# Side-chain substitutions in a nanobody directed at a MoaD/ThiS family protein

The target was a bacterial MoaD/ThiS family protein: MQVCIPPPLRSYTGGRARVEVVGSTLGAVLDALDARYPGLRFRIVDEQDRIRPHIRFIVREEFAPTLAYPLETGDEVQIICALSGGSSDLNFNHQGTKTPRRQGRFVPWASP

The starting nanobody binder, numbered sequentially along its chain, was: EVQLVESGGGLVQAGGSLRLSCVASGITDGLKIMAWYRQPPGNERDWVATIVKKGTEYADSVKGRFTVSRDNAKNTLYLQMNSLEPEDTATYYCWDDDREIWGQGTLVTVSS

Computed backbone of the complex, before any changes:
């Protein structure tokens, strides 16, 4: 199945926006992602396997609230990285964008 | 090409309400994953809400006060903001996640 990687996490995937992995649940997909891209899972879940507050998953046009969420053949997993107050992870690469205010490296979701 | 245009911003007293609109032009296959972000003066852009076909999610700071909705016939995304606080002062941006495009923003100023 295909996983859409949000811009703030693409430094872990070498800039890839879409990655093909296999897994029967969201949790299995995250394990497969981390096996290929070490460290990616920790950005998404904490040490107690809780999904971090700024992370959401979309599967089949709905939010998937838990790592046990089942996946089917042909599913696409979209990972949303939504920064809210309390997050300190602000050094994202936003190459090529000048929207909204600055040239270059700002990620699309973080600045005008 | 697809463009997003926000409107409805302005000056409002604390405790008041505003309704923002985001009109998507050039869409032929409808809206899918849409979001609102906001950038307070001198700060980073913060996530506000995301809407998908079968659900919505909100940042904790706006839950219960803000409501995102959409009108698919008009390709328009809405943000109803109630019980506004001075901390809600920001430029509000519409985000199309599938196409990774921003609107130009609409300024909301909440005075005490």
């Amino acid at each position: 199945m295909q996983v859409c990687i949000p811009p703030p996490l693409r430094s872990y995937t070498g800039g890839r926006a879409r990655v093909e992995v296999v897994g029967s649940t969201l949790g299995a997909v995250l394990d497969a992602l981390d096996a290929r891209y070490p460290g990616l899972r920790f950005r998404i879940v904490d040490e107690q396997d809780r999904i971090r507050p700024h992370i959401r998953f979309i599967v089949r046009e709905e939010f998937a609230p838990t790592l046990a969420y089942p996946l089917e053949t042909g599913d696409e997993v979209q990972i949303i990285c939504a920064l809210s107050g309390g997050s300190s992870d602000l050094n994202f690469n936003h190459q090529g964008t000048k929207t909204p205010r600055r040239q270059g490296r700002f990620v699309p979701w973080a600045s005008p | 090409e697809v463009q997003l245009v926000e409107s409805g911003g302005g000056l409002v007293q604390a405790g008041g309400s505003l309704r923002l609109s985001c009109v998507a032009s050039g869409i032929t296959d409808g809206l899918k994953i849409m979001a609102w972000y906001r950038q307070p003066p001198g700060n980073e852009r913060d996530w506000v809400a995301t809407i998908v076909k079968k659900g919505t999610e909100y940042a904790d700071s706006v839950k219960g006060r803000f409501t995102v909705s959409r009108d698919n016939a008009k390709n328009t995304l809405y943000l109803q903001m109630n019980s506004l606080e001075p901390e809600d002062t920001a430029t509000y941006y519409c985000w199309d996640d599938d196409r990774e495009i921003w609107g130009q923003g609409t300024l909301v100023t909440v005075s005490s």

All structures and binding outcomes here are predictions from modeled interfaces, not measurements.

Candidate 1. E57->D/Y58->F/D97->E, placed in the starting design, shifted predicted binding favorably. The shorter D57 kept the salt bridge to target R56 and the contact with target F63, while F58, like the tyrosine, only grazed R56. In CDR3, the longer E97 settled against target I80, which the aspartate had hardly reached. That may have helped, although no substitution was isolated. This candidate became the running best.

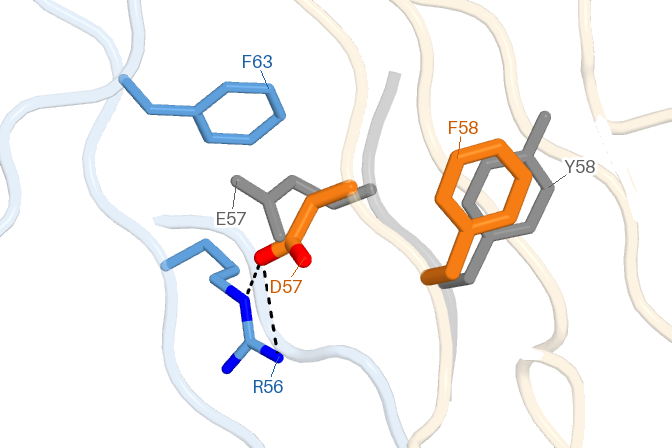
E57->D and Y58->F beside target R56 and F63, with old side chains gray, new ones orange and target residues blue. Throughout, dashed lines are the polar contacts of just the one model drawn; some don't hold up in repeat predictions, and the text doesn't count them.

Candidate 2. The predicted effect of I33->F on binding was strongly detrimental. In CDR1, I33 had rested against target I58 and Q78, but with phenylalanine no reliable pose emerged. The rigid ring was probably too bulky for that space, and isoleucine stayed.

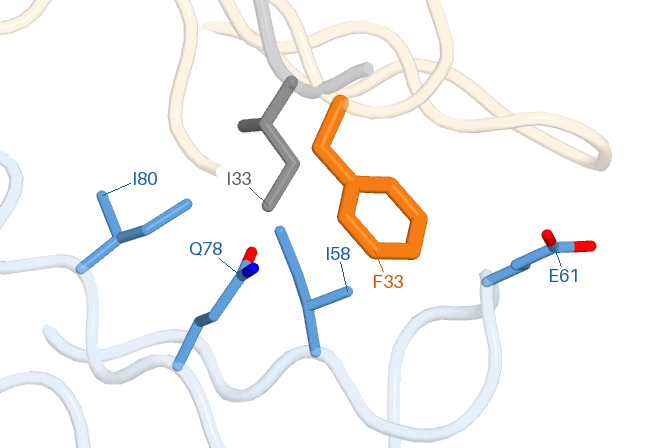
I33->F with target I58, E61, Q78 and I80.

Candidate 3. As a result of I33->F/T50->N/F58->R, predicted affinity decreased sharply, and the binder could not be placed with confidence. Binder T50 had contacted target F63, and F58 had lain at the fringe of target R56. Because I33->F was damaging alone, this discarded candidate revealed little about the other two substitutions.

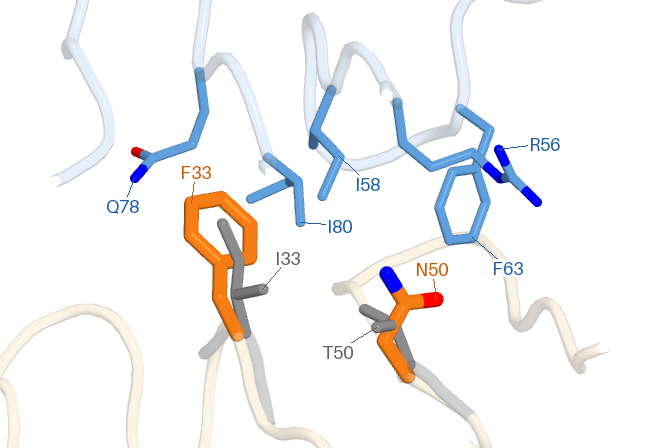
I33->F and T50->N, overlaid on the earlier pose, with target R56, I58, F63, Q78 and I80.

Candidate 4. When V52->A/E97->Y was modeled, the complex was greatly destabilized and had no dependable pose. In CDR2, V52 had nestled among target I58, E62 and F63, a space alanine would fill poorly. Tyrosine might also have crowded target I80, where E97 had rested. Either could explain the loss, and neither was kept.

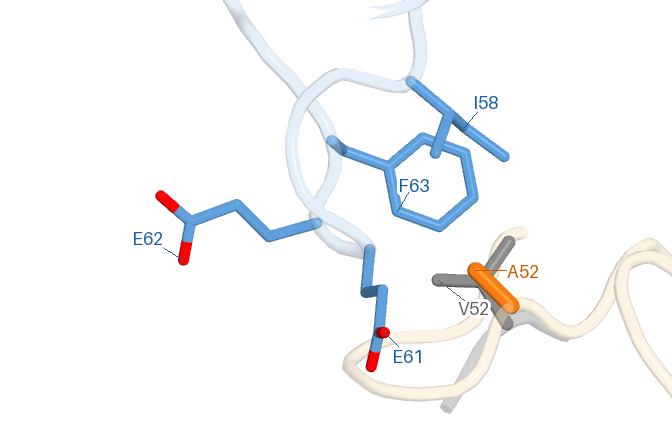
V52->A with target I58, E61, E62 and F63.

Candidate 5. The predicted consequence of T50->N/G55->N/T56->V was much weaker binding. All three CDR2 residues had bordered target F63, with only T50 making substantial contact. A polar amide may have suited that aromatic surface poorly, or the loop may have needed glycine's flexibility. With no trustworthy pose, the cause remained open, and the running best stood.

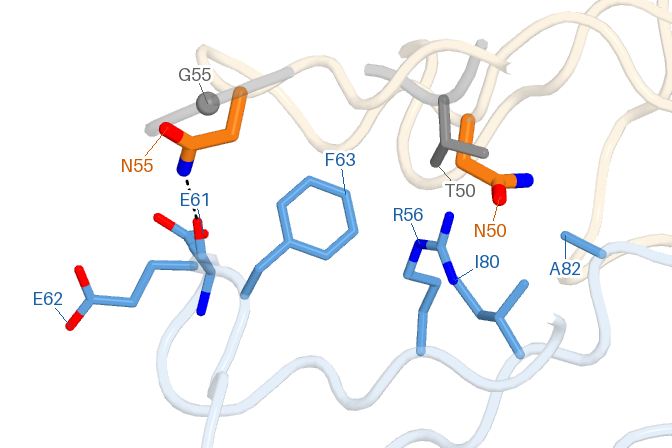
T50->N and G55->N with target R56, E61, E62, F63, I80 and A82.

Candidate 6. Applied to this binder, T50->D/K54->V/E97->M was predicted to be highly detrimental, leaving no credible binding arrangement. Binder K54 had lain along target E61 and E62, sharing a backbone hydrogen bond with E61. Valine removed a positive charge beside those acids, D50 introduced a negative one where threonine had met target F63, and methionine replaced the glutamate at target I80. Their effects could not be separated, and all were dropped.

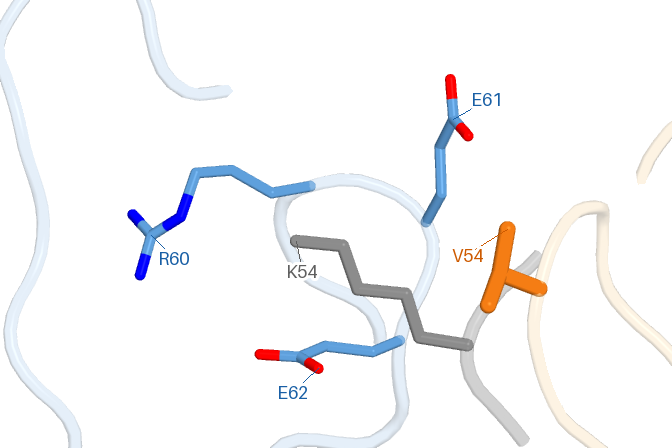
K54->V with target R60, E61 and E62.

Candidate 7. T50->W, placed in the running best, shifted predicted binding favorably. Threonine had reached only target F63, whereas the broad indole also covered I80 and A82. Binder D98 gained a hydrogen bond to target Q78, and binder W47 lost contact with target R56. Fuller burial of a hydrophobic patch was the likely benefit, and W50 was carried forward.

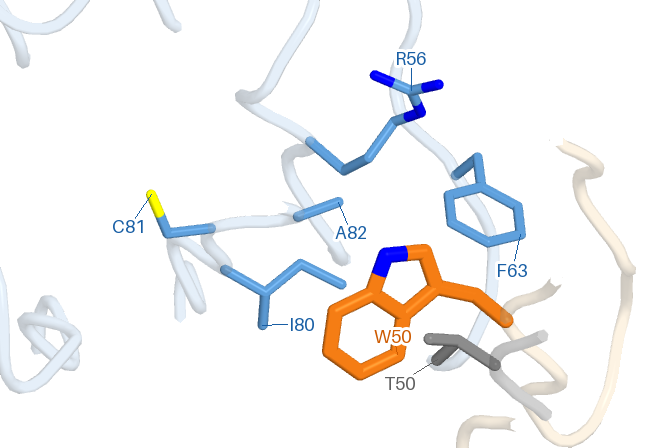
T50->W with target R56, F63, I80, C81 and A82.

Candidate 8. The effect of W50->Y/T56->S/E97->A on predicted binding was severely detrimental. The pose moved, and Y50 retained target I80 but lost F63 and A82. A97 no longer reached I80, while S56 remained marginal to F63. Thinner coverage of the hydrophobic patch plausibly explained the decline, though both the tyrosine and the alanine could have contributed. The running best was retained.

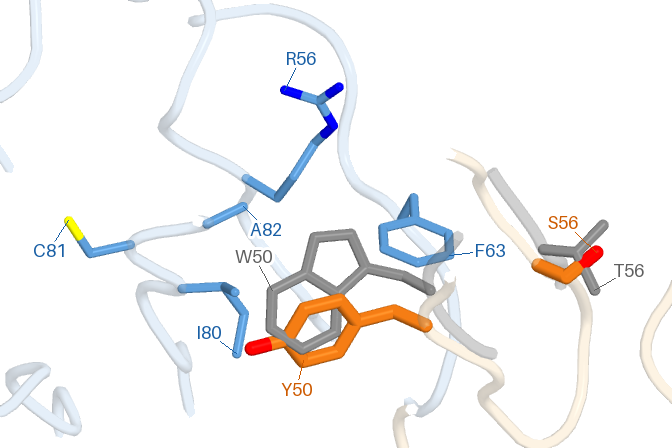
W50->Y and T56->S with target R56, F63, I80, C81 and A82.

Candidate 9. As a result of I33->V/D57->E, predicted affinity increased. V33 kept contact with target I58 but gave up Q78, and the restored E57 lay against target R56 while maintaining the salt bridge. The pose shifted, bringing binder W50 against target R56 and C81, and binder V52 against target E62. The pair may have let CDR2 seat more closely, and both entered the running best.

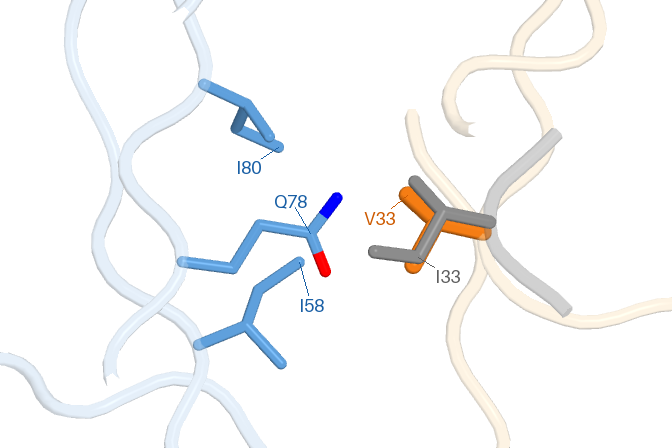
I33->V with target I58, Q78 and I80.

Candidate 10. When K53->S/G55->R was modeled, the complex was badly destabilized, and its geometry became uncertain. Serine could not reproduce the salt bridge from binder K53 to target E61. Arginine put a long side chain where glycine had skirted target F63, possibly obstructing the loop. The pair was rejected without either being singled out.

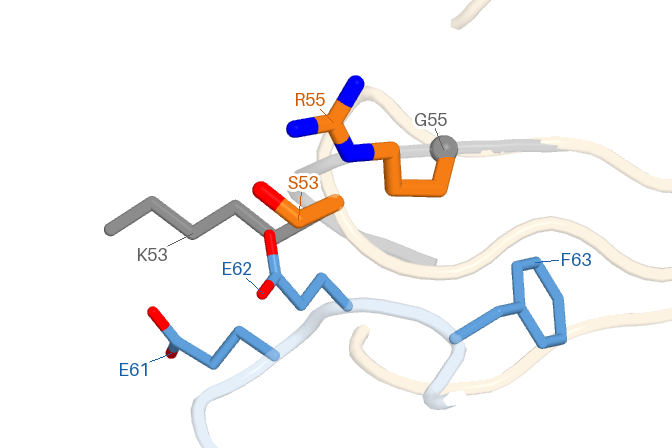
K53->S and G55->R, overlaid on the earlier pose, with target E61, E62 and F63.

Candidate 11. W50->T/K53->R had the predicted consequence of greatly weakened binding. R53 preserved the salt bridge to target E61, but T50 touched only target F63, abandoning R56, I80, C81 and A82. As the pose shifted, binder Y37 and R45 lost hydrogen bonds to the backbone of target L83 and G85, although binder W47 and D46 formed replacements. Given candidate 7, removal of the indole was the likelier cause. Neither substitution was kept.

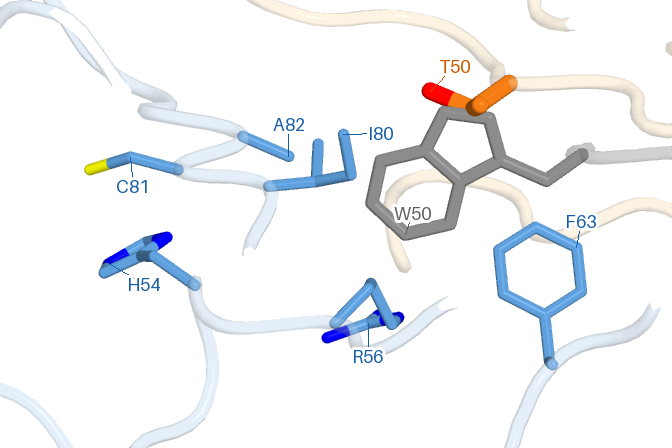
W50->T with target H54, R56, F63, I80, C81 and A82.

Candidate 12. In this binder, K53->F/K54->N/E97->D was predicted to be very harmful to binding, and no convincing pose was found. It removed both lysines facing the acidic loop at target E61 and E62 and shortened the side chain at target I80. Lost charge complementarity was one possible explanation, but the substitutions were not tested separately. The running best was unchanged.

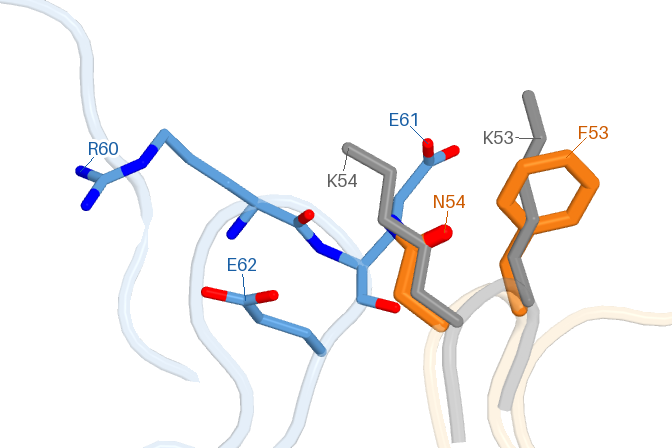
K54->N and K53->F, overlaid on the earlier pose, with target R60, E61 and E62.

Candidate 13. G55->F, placed in the running best, shifted predicted binding very unfavorably. Glycine had made only glancing contact with target F63, yet replacing it alone left no reliable pose. This CDR2 position probably needed glycine's backbone freedom or lacked room for a side chain, consistent with the asparagine and arginine candidates. Glycine stayed.

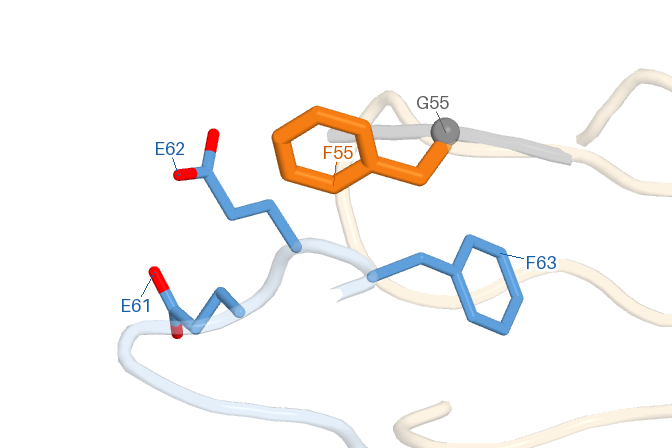
G55->F, overlaid on the earlier pose, with target E61, E62 and F63.

Candidate 14. The predicted effect of K53->I on binding was essentially neutral. Isoleucine still leaned against target E61 but could not form the salt bridge, and binder V52 lost contact with target E62. The ion pair therefore appeared dispensable, which cast suspicion on the accompanying substitutions in candidates 10 and 12. With no clear gain, K53 was retained.

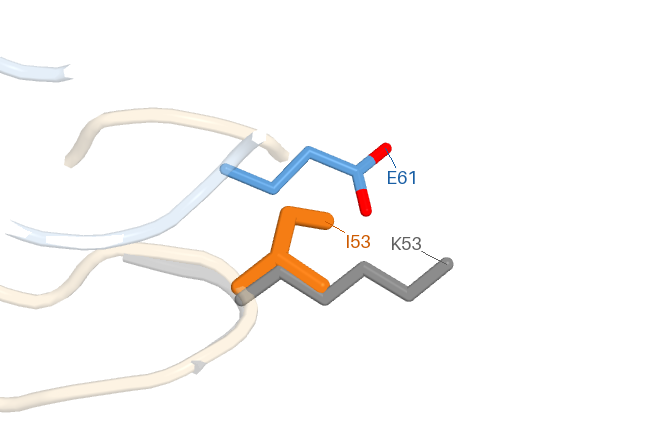
K53->I with target E61, the old binder overlaid on the new pose.

Candidate 15. With V33->Y/D98->Y/E100->D, predicted affinity fell steeply, and the binder had no well-defined placement. V33 had contacted target I58, D98 had hydrogen-bonded to target Q78, and E100 had touched target P7 and paired with R10. The ring at position 33 recalled candidate 2, although the CDR3 substitutions could also have done harm. None was adopted.

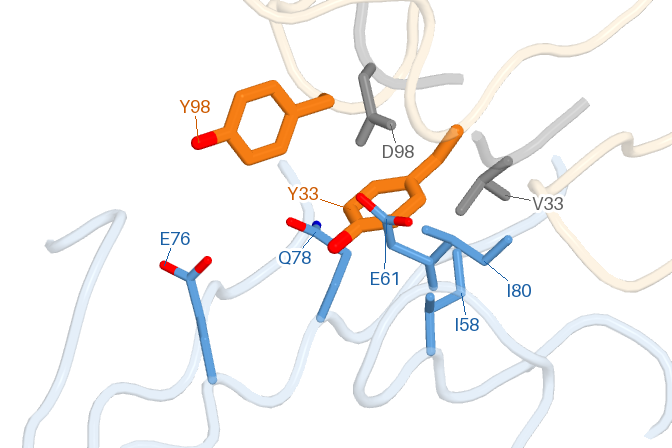
V33->Y and D98->Y with target I58, E61, E76, Q78 and I80.

Candidate 16. When V52->I/E100->K was modeled, the stability of the complex was largely unaffected. I52 met target I58, E62 and F63 just as valine had. K100 stayed against target P7 but lost the salt bridge to R10. That bridge seemed nonessential, unless the larger I52 offset its loss. The running best remained in place.

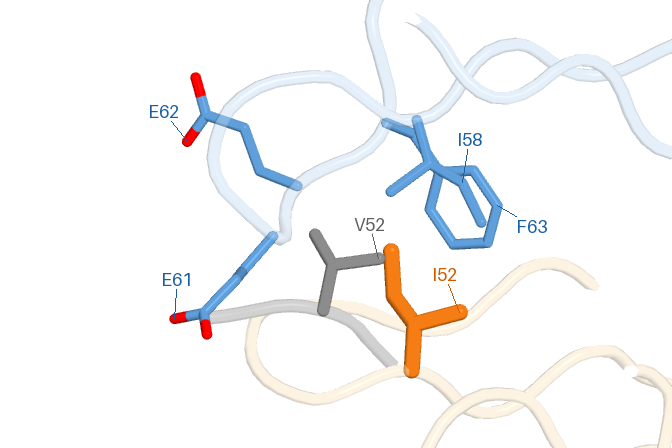
V52->I with target I58, E61, E62 and F63.

Candidate 17. The predicted consequence of E57->Q was roughly preserved binding. Glutamine kept the contacts with target R56 and F63 and exchanged the salt bridge to R56 for a hydrogen bond. A polar partner apparently sufficed there even without a charge. E57 was kept.

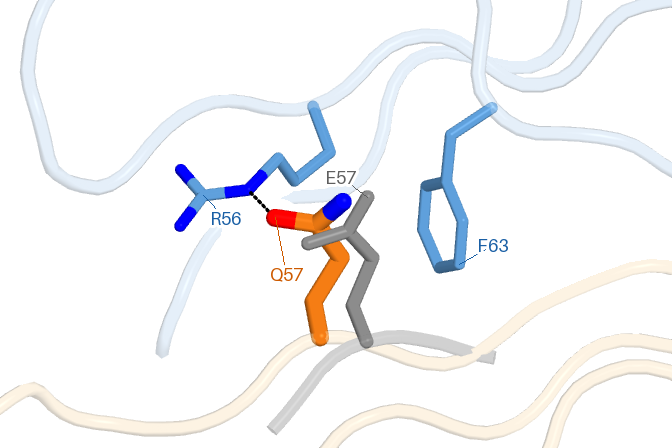
E57->Q with target R56 and F63.

The best design overall was candidate 9, which differed from the start by I33->V/T50->W/Y58->F/D97->E. It had a confidently modeled interface and was predicted to bind far better than the starting nanobody.

Its sequence was: EVQLVESGGGLVQAGGSLRLSCVASGITDGLKVMAWYRQPPGNERDWVAWIVKKGTEFADSVKGRFTVSRDNAKNTLYLQMNSLEPEDTATYYCWDEDREIWGQGTLVTVSS

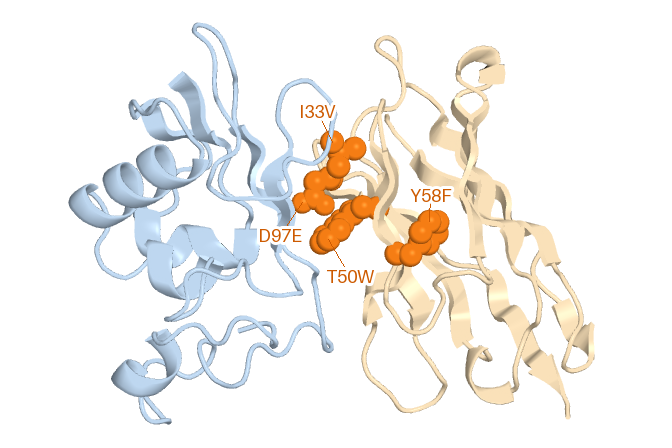
The whole final complex, with the target pale blue, the binder pale orange and side chains differing from the start as orange spheres.

For this target, the predictions favored tryptophan at binder position 50, spread across target R56, F63, I80, C81 and A82. Around it, they favored modest branched side chains at positions 33 and 52 against target I58, glycine at 55, and a hydrogen-bonding partner for target R56 at 57. The best model also placed binder K54 along target E61 and E62, E97 against target I80, and D98 at target Q78, while framework residues Y37 and R45 held the backbone of target L83 and G85. The individual value of these contacts was not established.

The salt bridges from binder positions 53 and 57, and less certainly 100, appeared replaceable, so fit seemed to matter more than any one charge pair. The predictions argued most directly against an aromatic ring at 33 or 55. Smaller residues at 50 and alanine at 52 also looked unfavorable, though much of that evidence came from combined substitutions.